# Side-chain replacements in an antibody Fv against a helix-turn-helix protein

Our target is a helix-turn-helix domain-containing protein from Eubacteriales: MQPYSDVLSVAEASRFTGYHHNTLTNWCHNGYIRYFEISGGYMIPKSCLLNFLLSPHILDNYRPSKKLVDLAKEFSRQGKSTKKPTAK

We start from this Fv, with its heavy (HC) and light (LC) chains each numbered sequentially: VH: EVQLVESGAEVKKPGSSVKVSCMASGGTFSNFVFSWVRQAPGQGLEWMGGILPKRGKINYAQKFQGRVTITADASTSTVYMELSSLRSEDTAVYYCARDPGDDRFVNIALPMGVWGQGTTVTVSS VL: QSALTQPASLSGSPGQSITISCSGSSSGGFYPPYVSWYQQHPGKAPKLIIYDVSNRPSGVSDRLSGSKSGTTASLTISGLQAEDEADYYCSSPAKGNTLVFGGGTKLTVL

Here is the predicted structure of the unmutated complex.
């Protein structure tokens, strides 16, 4: 399994994306964004956040900035080869 | 390698309860999400609920809320599913399943990469 | 309510390509980026063949591929073989950090 080397707190994700931290937390709790928890705080892999931003739900309903969309597309193009776990 | 071994077949009367066990081997138990999925004869798959033992996180499908209880025992690497107030339509094969990787996500809604062999539960009068 | 819709059955001839669709209701909270696909042969447990739309677990043939568009996910099997005859289920996260399955598709290879 490839470890997640670039993770954001909810506060960092909020600053990075411009969405309110409650919106991000709600997306995590509803299963839209994969996340993990440390010391009572939520950590979101940047890859999971960017992948979610390309979903029709976000693109059609929340209309992220072009800059953010372009960043997520660039990440998706680069990240398609960084898959989850390698075989043991 | 990970293997999930479920308890044996059960025959139950309506109104009773059944508790199916699922023992995991070959990996860290607490960091994985385990799910219970059932399949009635000739029917499709139906997700019942899931548990992340490390965090004590448990979610149930709305249909089963109030009748299903999922628990885990880390000392025996075993997950349990108990279904109460059984009816004939609860006759099904009950599978346990585990997520495929060790990503340590606290989401319950993860893919199911490892499956038990299934436990047949028959509810008849 | 949050049911995923799949065709009940499909058939194809050896060597053909077929595509199985999986569509969520607009009100059901279907979330395509995490769609997974399962193959089930008679009498066997399901097997994960595609996760997160298009990722193949180790040991799954590259003849199987997945995609999505809007609220529809698709599983494509190219070069159809007899061993592909099985039931196929999609799954997706649903509201409240839960999962739902599609109704399943019986694929017959003629």

None of these binders has been made or tested; structures and outcomes alike are computed.

## HC D102->E + LC G29->E + LC T98->R

As a variant of the starting Fv, our reference, this design is predicted to be an equally effective binder. HC 102 and LC 98 make no lasting contact before or after, and LC 29 only grazes target Y32 either way. These positions seem peripheral, and we keep the reference.

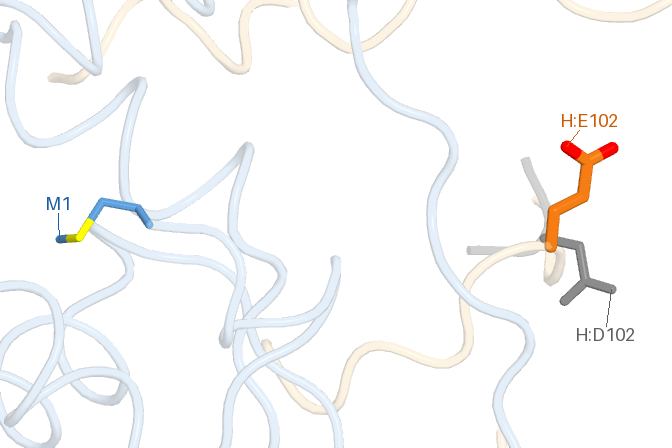
HC D102->E with target M1, showing the old side chain in gray, the new one in orange and the target in blue. Each close-up shows one of several predicted models, with close polar atoms joined by dashes; a bond that most other predictions lack is treated as absent in the text.

## HC L110->I + LC P33->T

These replacements leave predicted affinity essentially unaltered. HC L110 rests against target R34, whereas isoleucine, which branches closer to the backbone, only brushes it. LC T33 picks up a faint contact with target N51. The changes may be minor or may cancel, and neither is kept.

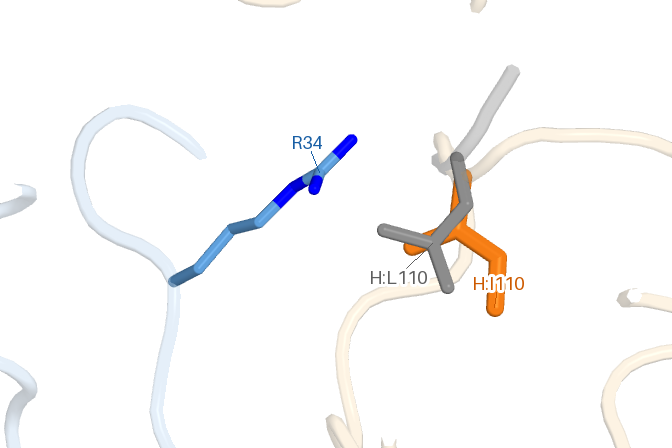
HC L110->I beside target R34.

## LC Y31->L + LC N55->D

Should we make this pair, modelled recognition continues much as before. Leucine gives up the contacts of LC Y31 with target Y32, F52 and S55. But the pose shifts, LC F30 meets target F52 and H57, and LC D55 settles against target K83. Those gains plausibly offset the lost ring. The reference stands.

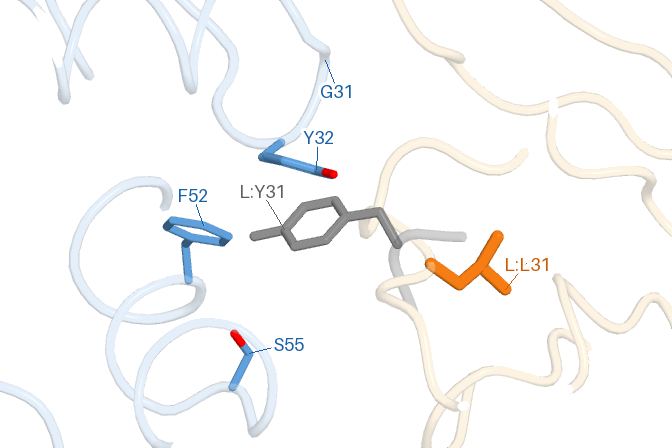
LC Y31->L with target G31, Y32, F52 and S55.

## HC L110->S + HC P111->D

Against the reference, the predicted outcome here is a loss. HC L110 lies against target R34 in the reference, with HC P111 just within reach. The variant cannot be placed reliably, so we can only infer that losing nonpolar bulk, or proline's restraint on the loop, unsettles CDR-H3.

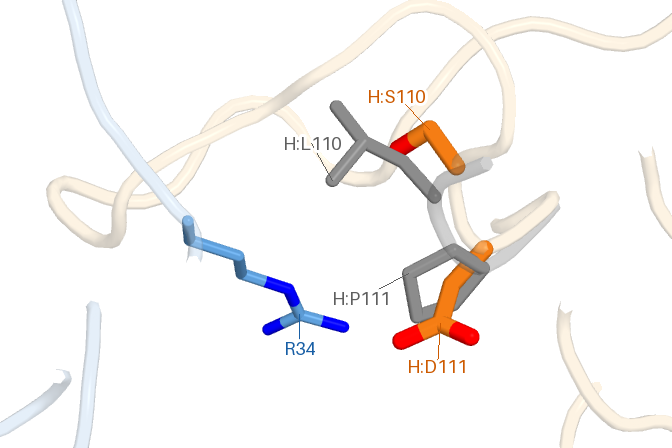
HC L110->S + HC P111->D laid onto the reference pose, beside target R34.

## HC V106->I + HC P111->S + LC Y51->K

With these replacements, the binder likely ranks below the reference in predicted binding. Beforehand, HC V106 presses against target Y35 and shares a backbone hydrogen bond with it, while HC P111 and the framework residue LC Y51 skim target R34 and K84, respectively. No dependable pose emerges afterward, and we cannot blame any single replacement.

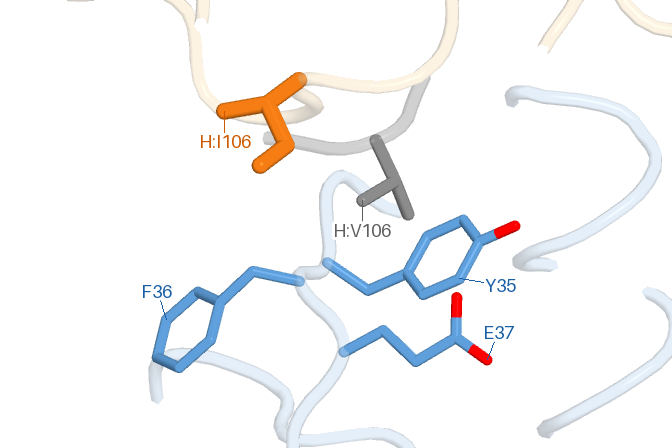
HC V106->I laid onto the reference pose, with target Y35, F36 and E37.

## HC V106->T + HC L110->G + LC K95->V

Our calculations indicate that this combination disfavors complex formation. Threonine puts a hydroxyl where valine meets target Y35, glycine removes the side chain lying on target R34, and LC 95 loses a lysine that grazes target N30. Reduced nonpolar packing is a reasonable guess, although the new pose is uncertain.

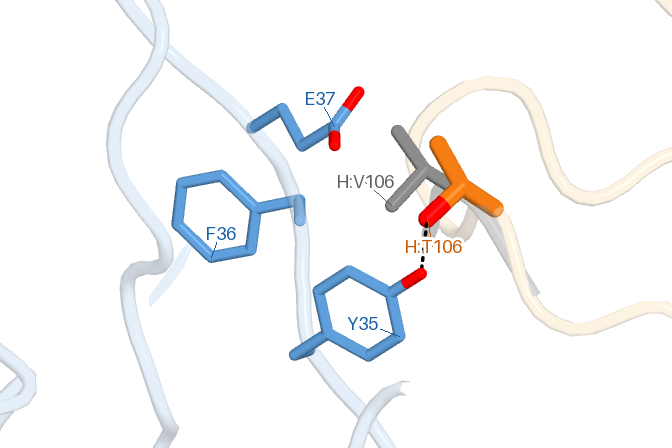
HC V106->T with target Y35, F36 and E37.

## HC V106->I + LC P33->N

This variant is predicted to be a stronger binder than the reference. HC I106 keeps the backbone hydrogen bond and packing with target Y35, and now also reaches target F36 and Y42. LC N33 lightly touches target N51.

An extra carbon plausibly fills this aromatic patch better, which suggests that the earlier loss with HC I106 came from its companions. Still, neither replacement is tested alone. We carry both into the new reference.

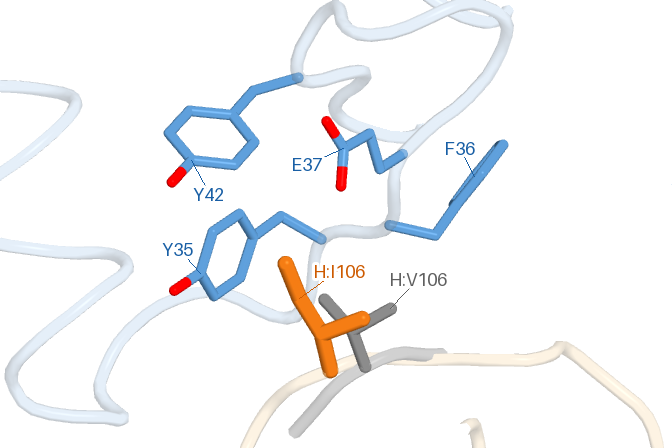
HC V106->I among target Y35, F36, E37 and Y42.

## HC G101->E + HC L110->M + LC P93->V

Together, these changes increase predicted affinity. In CDR-L3, LC V93 rests on target G31, where proline has no persistent contact. HC M110 preserves the packing on target R34, and HC E101 just reaches target K84. Valine may exploit the close approach that a target glycine allows, while flexible methionine may suit arginine's long stem. All three join the reference.

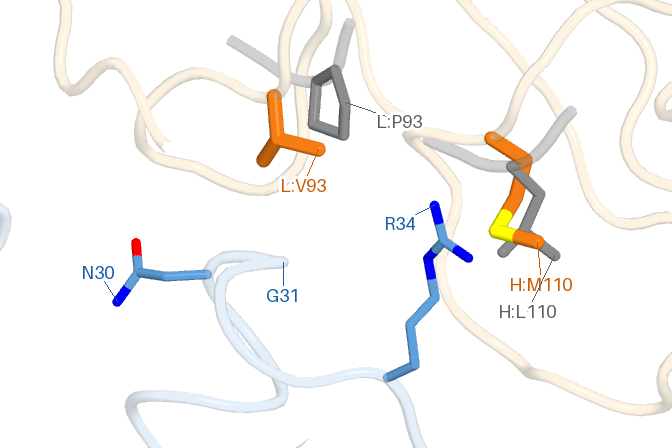
LC P93->V + HC L110->M with target N30, G31 and R34.

## HC D102->N + HC N107->D

Should we make this pair, recognition is expected to deteriorate sharply. HC D102 has no lasting contact, but HC N107 hydrogen-bonds to the backbone of target I33 and Y35 and lies against target R34 and Y35. Aspartate has nearly the same shape, yet its charged side chain cannot donate a hydrogen bond. That is a likely cause, though we have no trustworthy pose to check.

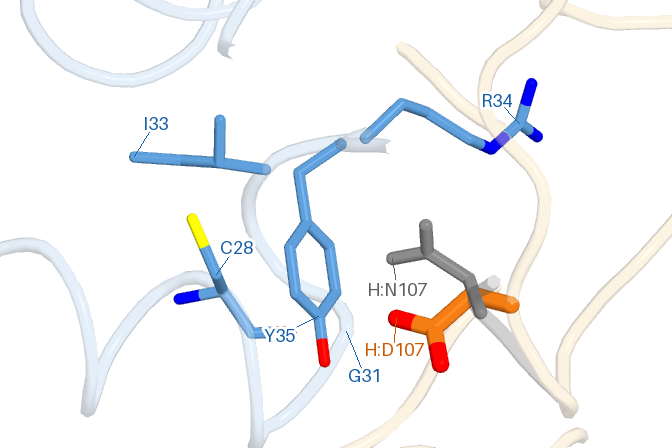
HC N107->D laid onto the reference pose, with target C28, G31, I33, R34 and Y35.

## HC D103->N + LC N33->V + LC G96->K

With the reference as our comparison, the computed outcome is a gain. LC 33 trades its hydrogen bonds to target S55 and the N51 backbone for packing on target Y32. HC 103 still meets target K84, and LC 96 keeps its backbone hydrogen bond to target N30.

Elsewhere, LC Y31 gains target P56 and D60, while packing lapses between HC R55 and target E37, and between LC N97 and target N30. A nonpolar contact may seat CDR-L1 better. This design becomes the reference.

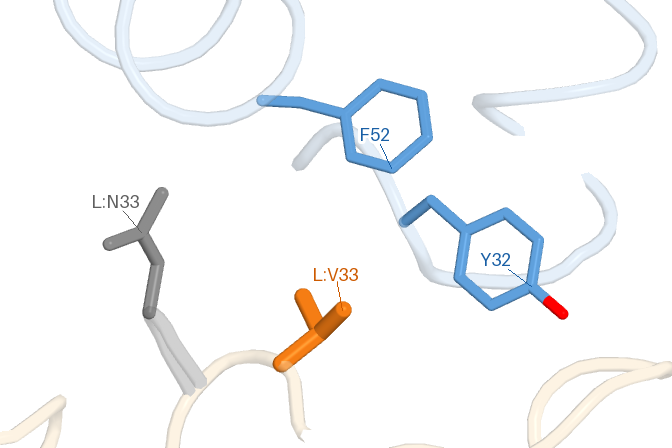
LC N33->V with target Y32 and F52, the old binder laid onto the new pose.

## LC G28->D + LC V33->N + LC K96->G

With these replacements, the binder is predicted to rank below the reference. LC N33 leaves target Y32 and only skims target N51 and F52. LC D28 finds no steady partner, and the LC 96 backbone bond survives. Despite some new packing elsewhere, HC F105 loses target C48 and LC Y31 loses target D60, so the fit may suffer beyond the replaced positions.

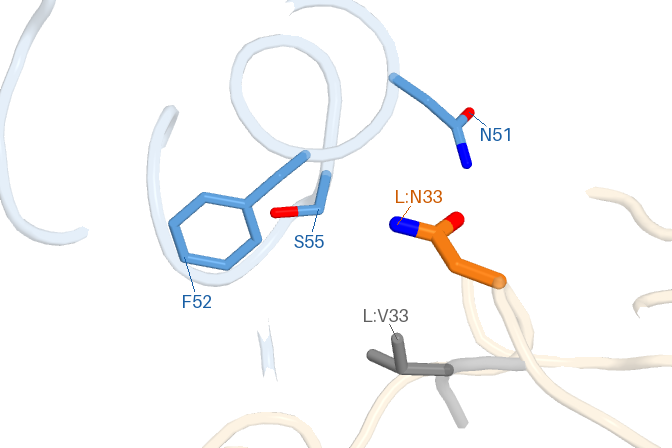
LC V33->N with target N51, F52 and S55, the old binder laid onto the new pose.

## HC K57->R + HC E101->D + HC N107->Y

Our calculations indicate that this set strongly disfavors the complex. HC 57 and HC 101 make glancing contacts at most. HC Y107 still touches target R34, but now packs against target G31 and bonds to its backbone, abandoning target I33 and Y35. The ring is probably too large for the place asparagine occupies.

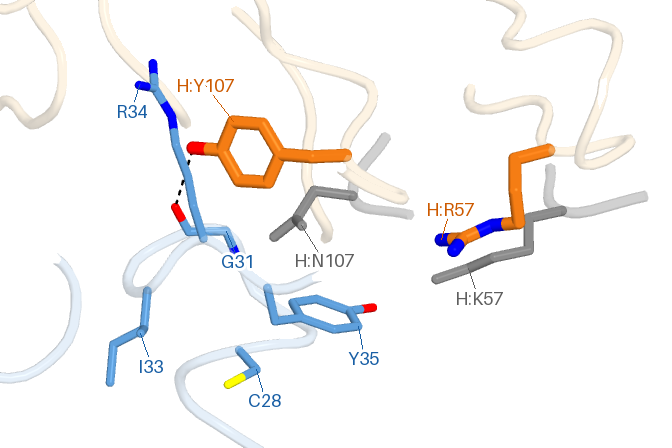
HC N107->Y + HC K57->R with target C28, G31, I33, R34 and Y35.

## HC R104->S + HC F105->W + LC Y34->H

This variant is modelled as a much weaker binder than the reference. HC W105 loses target F36 but adds target K83, K84 and P85. LC H34 keeps target R34 and gains a hydrogen bond to the target Y32 backbone, while HC 104 remains marginal. HC R55 loses its bond to the target E37 backbone. These mixed changes do not readily explain so large a drop.

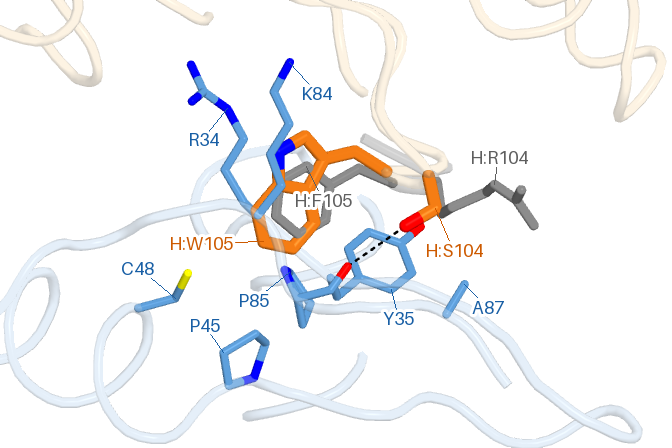
HC F105->W + HC R104->S with target R34, Y35, P45, C48, K84, P85 and A87.

## LC G28->D + LC V33->N

This pair decreases predicted affinity. LC N33 hydrogen-bonds to the target Y32 backbone in place of valine's packing, and again HC F105 loses target C48 and LC Y31 loses target D60. Notice that LC K96 is retained, so a loss does not require its removal. Valine looks important, although LC D28, without steady contact, could still alter the loop.

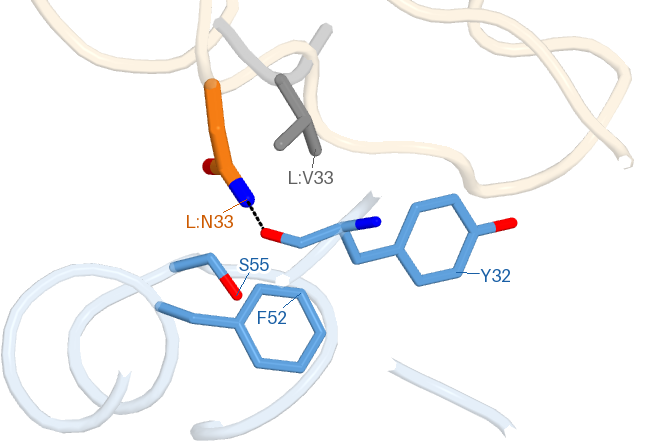
LC V33->N with target Y32, F52 and S55.

## HC R55->I + HC D102->N + HC F105->L

Should we make these replacements, modelled recognition deteriorates. In CDR-H2, isoleucine forfeits the salt bridge and hydrogen bond between HC R55 and target E37. HC L105 keeps target R34, Y35 and F36 and adds Y4, but no longer reaches target P45 or C48. HC 102 stays out of contact. Either the missing charge or the missing ring could account for this.

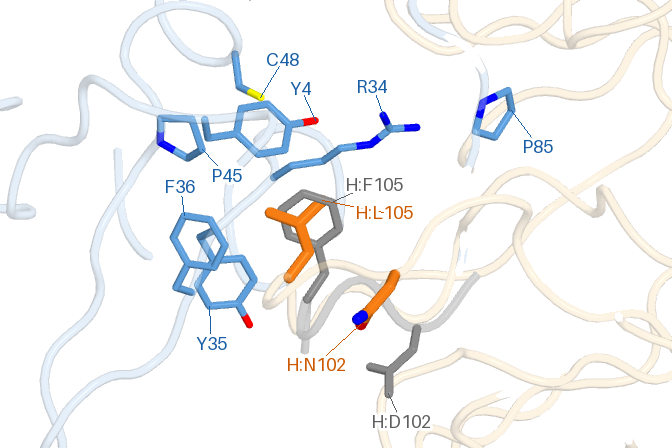
HC F105->L + HC D102->N with target Y4, R34, Y35, F36, P45, C48 and P85.

## HC P111->G + LC V33->F + LC Y34->F

The predicted outcome against the reference is a large loss. In the reference, LC V33 sits on target Y32 and LC Y34 on target R34, which HC P111 also grazes. The variant has no reliable pose. Crowding at LC 33, the missing hydroxyl at LC 34 and a looser CDR-H3 are all possible causes.

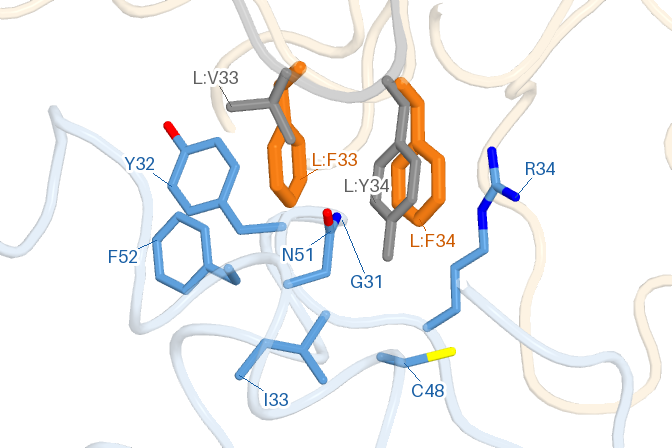
LC Y34->F + LC V33->F laid onto the reference pose, with target residues including Y32, R34 and F52.

## HC D102->K + HC R104->K + HC F105->D

With this set, the binder is expected to rank far below the reference. HC D102 and HC R104 have little or no contact to lose, whereas HC F105 nestles among target R34, Y35, F36, P45 and C48. Burying a carboxylate on that largely nonpolar surface is probably costly, though the variant's placement is unresolved.

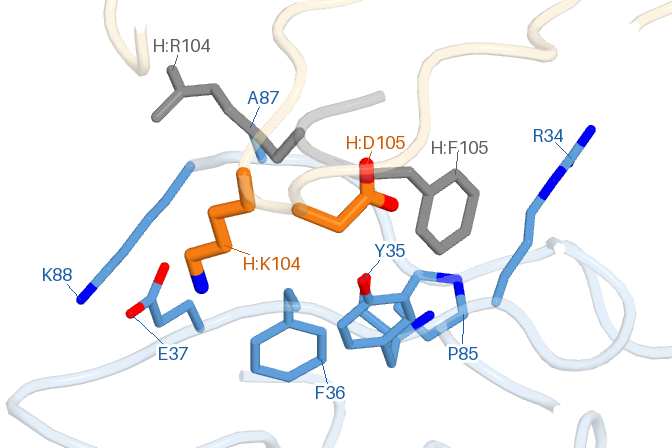
HC F105->D + HC R104->K with target residues including R34, Y35, F36 and E37.

## HC N107->L + LC V93->I

Our calculations indicate that this pair greatly disfavors complex formation. LC I93 touches target G31 and Y32 just as valine does. HC L107 packs against target G31, R34 and Y35 but loses the hydrogen bonds to the target backbone. Nearby, HC F105 loses target C48, HC I106 loses target F36, and LC V33 loses target Y32. Packing alone apparently cannot substitute for the amide, and the reference stands.

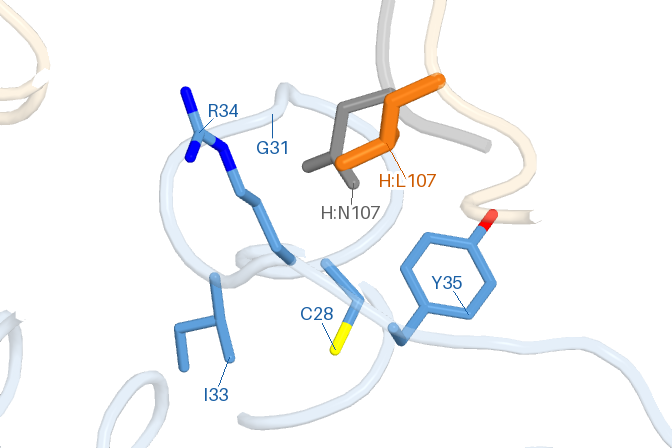
HC N107->L with target C28, G31, I33, R34 and Y35.

## HC G101->E + HC D103->N + HC V106->I + HC L110->M + LC P33->V + LC P93->V + LC G96->K

These accumulated replacements give our best design, predicted to bind far better than the start, with moderate confidence in its interface: VH: EVQLVESGAEVKKPGSSVKVSCMASGGTFSNFVFSWVRQAPGQGLEWMGGILPKRGKINYAQKFQGRVTITADASTSTVYMELSSLRSEDTAVYYCARDPEDNRFINIAMPMGVWGQGTTVTVSS VL: QSALTQPASLSGSPGQSITISCSGSSSGGFYPVYVSWYQQHPGKAPKLIIYDVSNRPSGVSDRLSGSKSGTTASLTISGLQAEDEADYYCSSVAKKNTLVFGGGTKLTVL

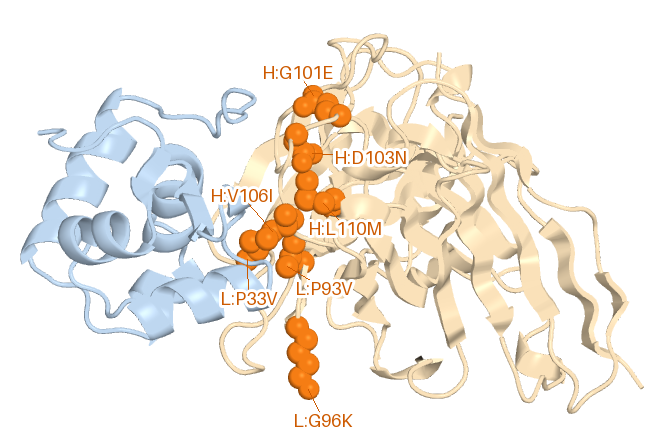
The whole final complex, with the target pale blue, the binder pale orange and side chains that differ from the start as orange spheres.

So what does this target want? The predictions favor a CDR-H3 that follows target I33 through F36. They favor phenylalanine at HC 105, isoleucine against the aromatic patch at HC 106, and asparagine at HC 107 to bond with the target backbone. Every design replacing that asparagine fares far worse, though always alongside other changes.

Around this core, the favored model surrounds target R34 with nonpolar HC M110, aromatic LC Y34 and a salt bridge from LC D52, and pairs HC R55 with target E37. Valines at LC 33 and LC 93 cover target Y32 and G31, LC Y31 reaches target P56, H57 and D60, and the CDR-L3 backbone holds target N30.

The predictions argue against losing the HC 107 amide, changing the size or charge of HC 105, shrinking HC 110, or replacing HC P111. Because the replacements come in groups, each of these preferences remains an inference.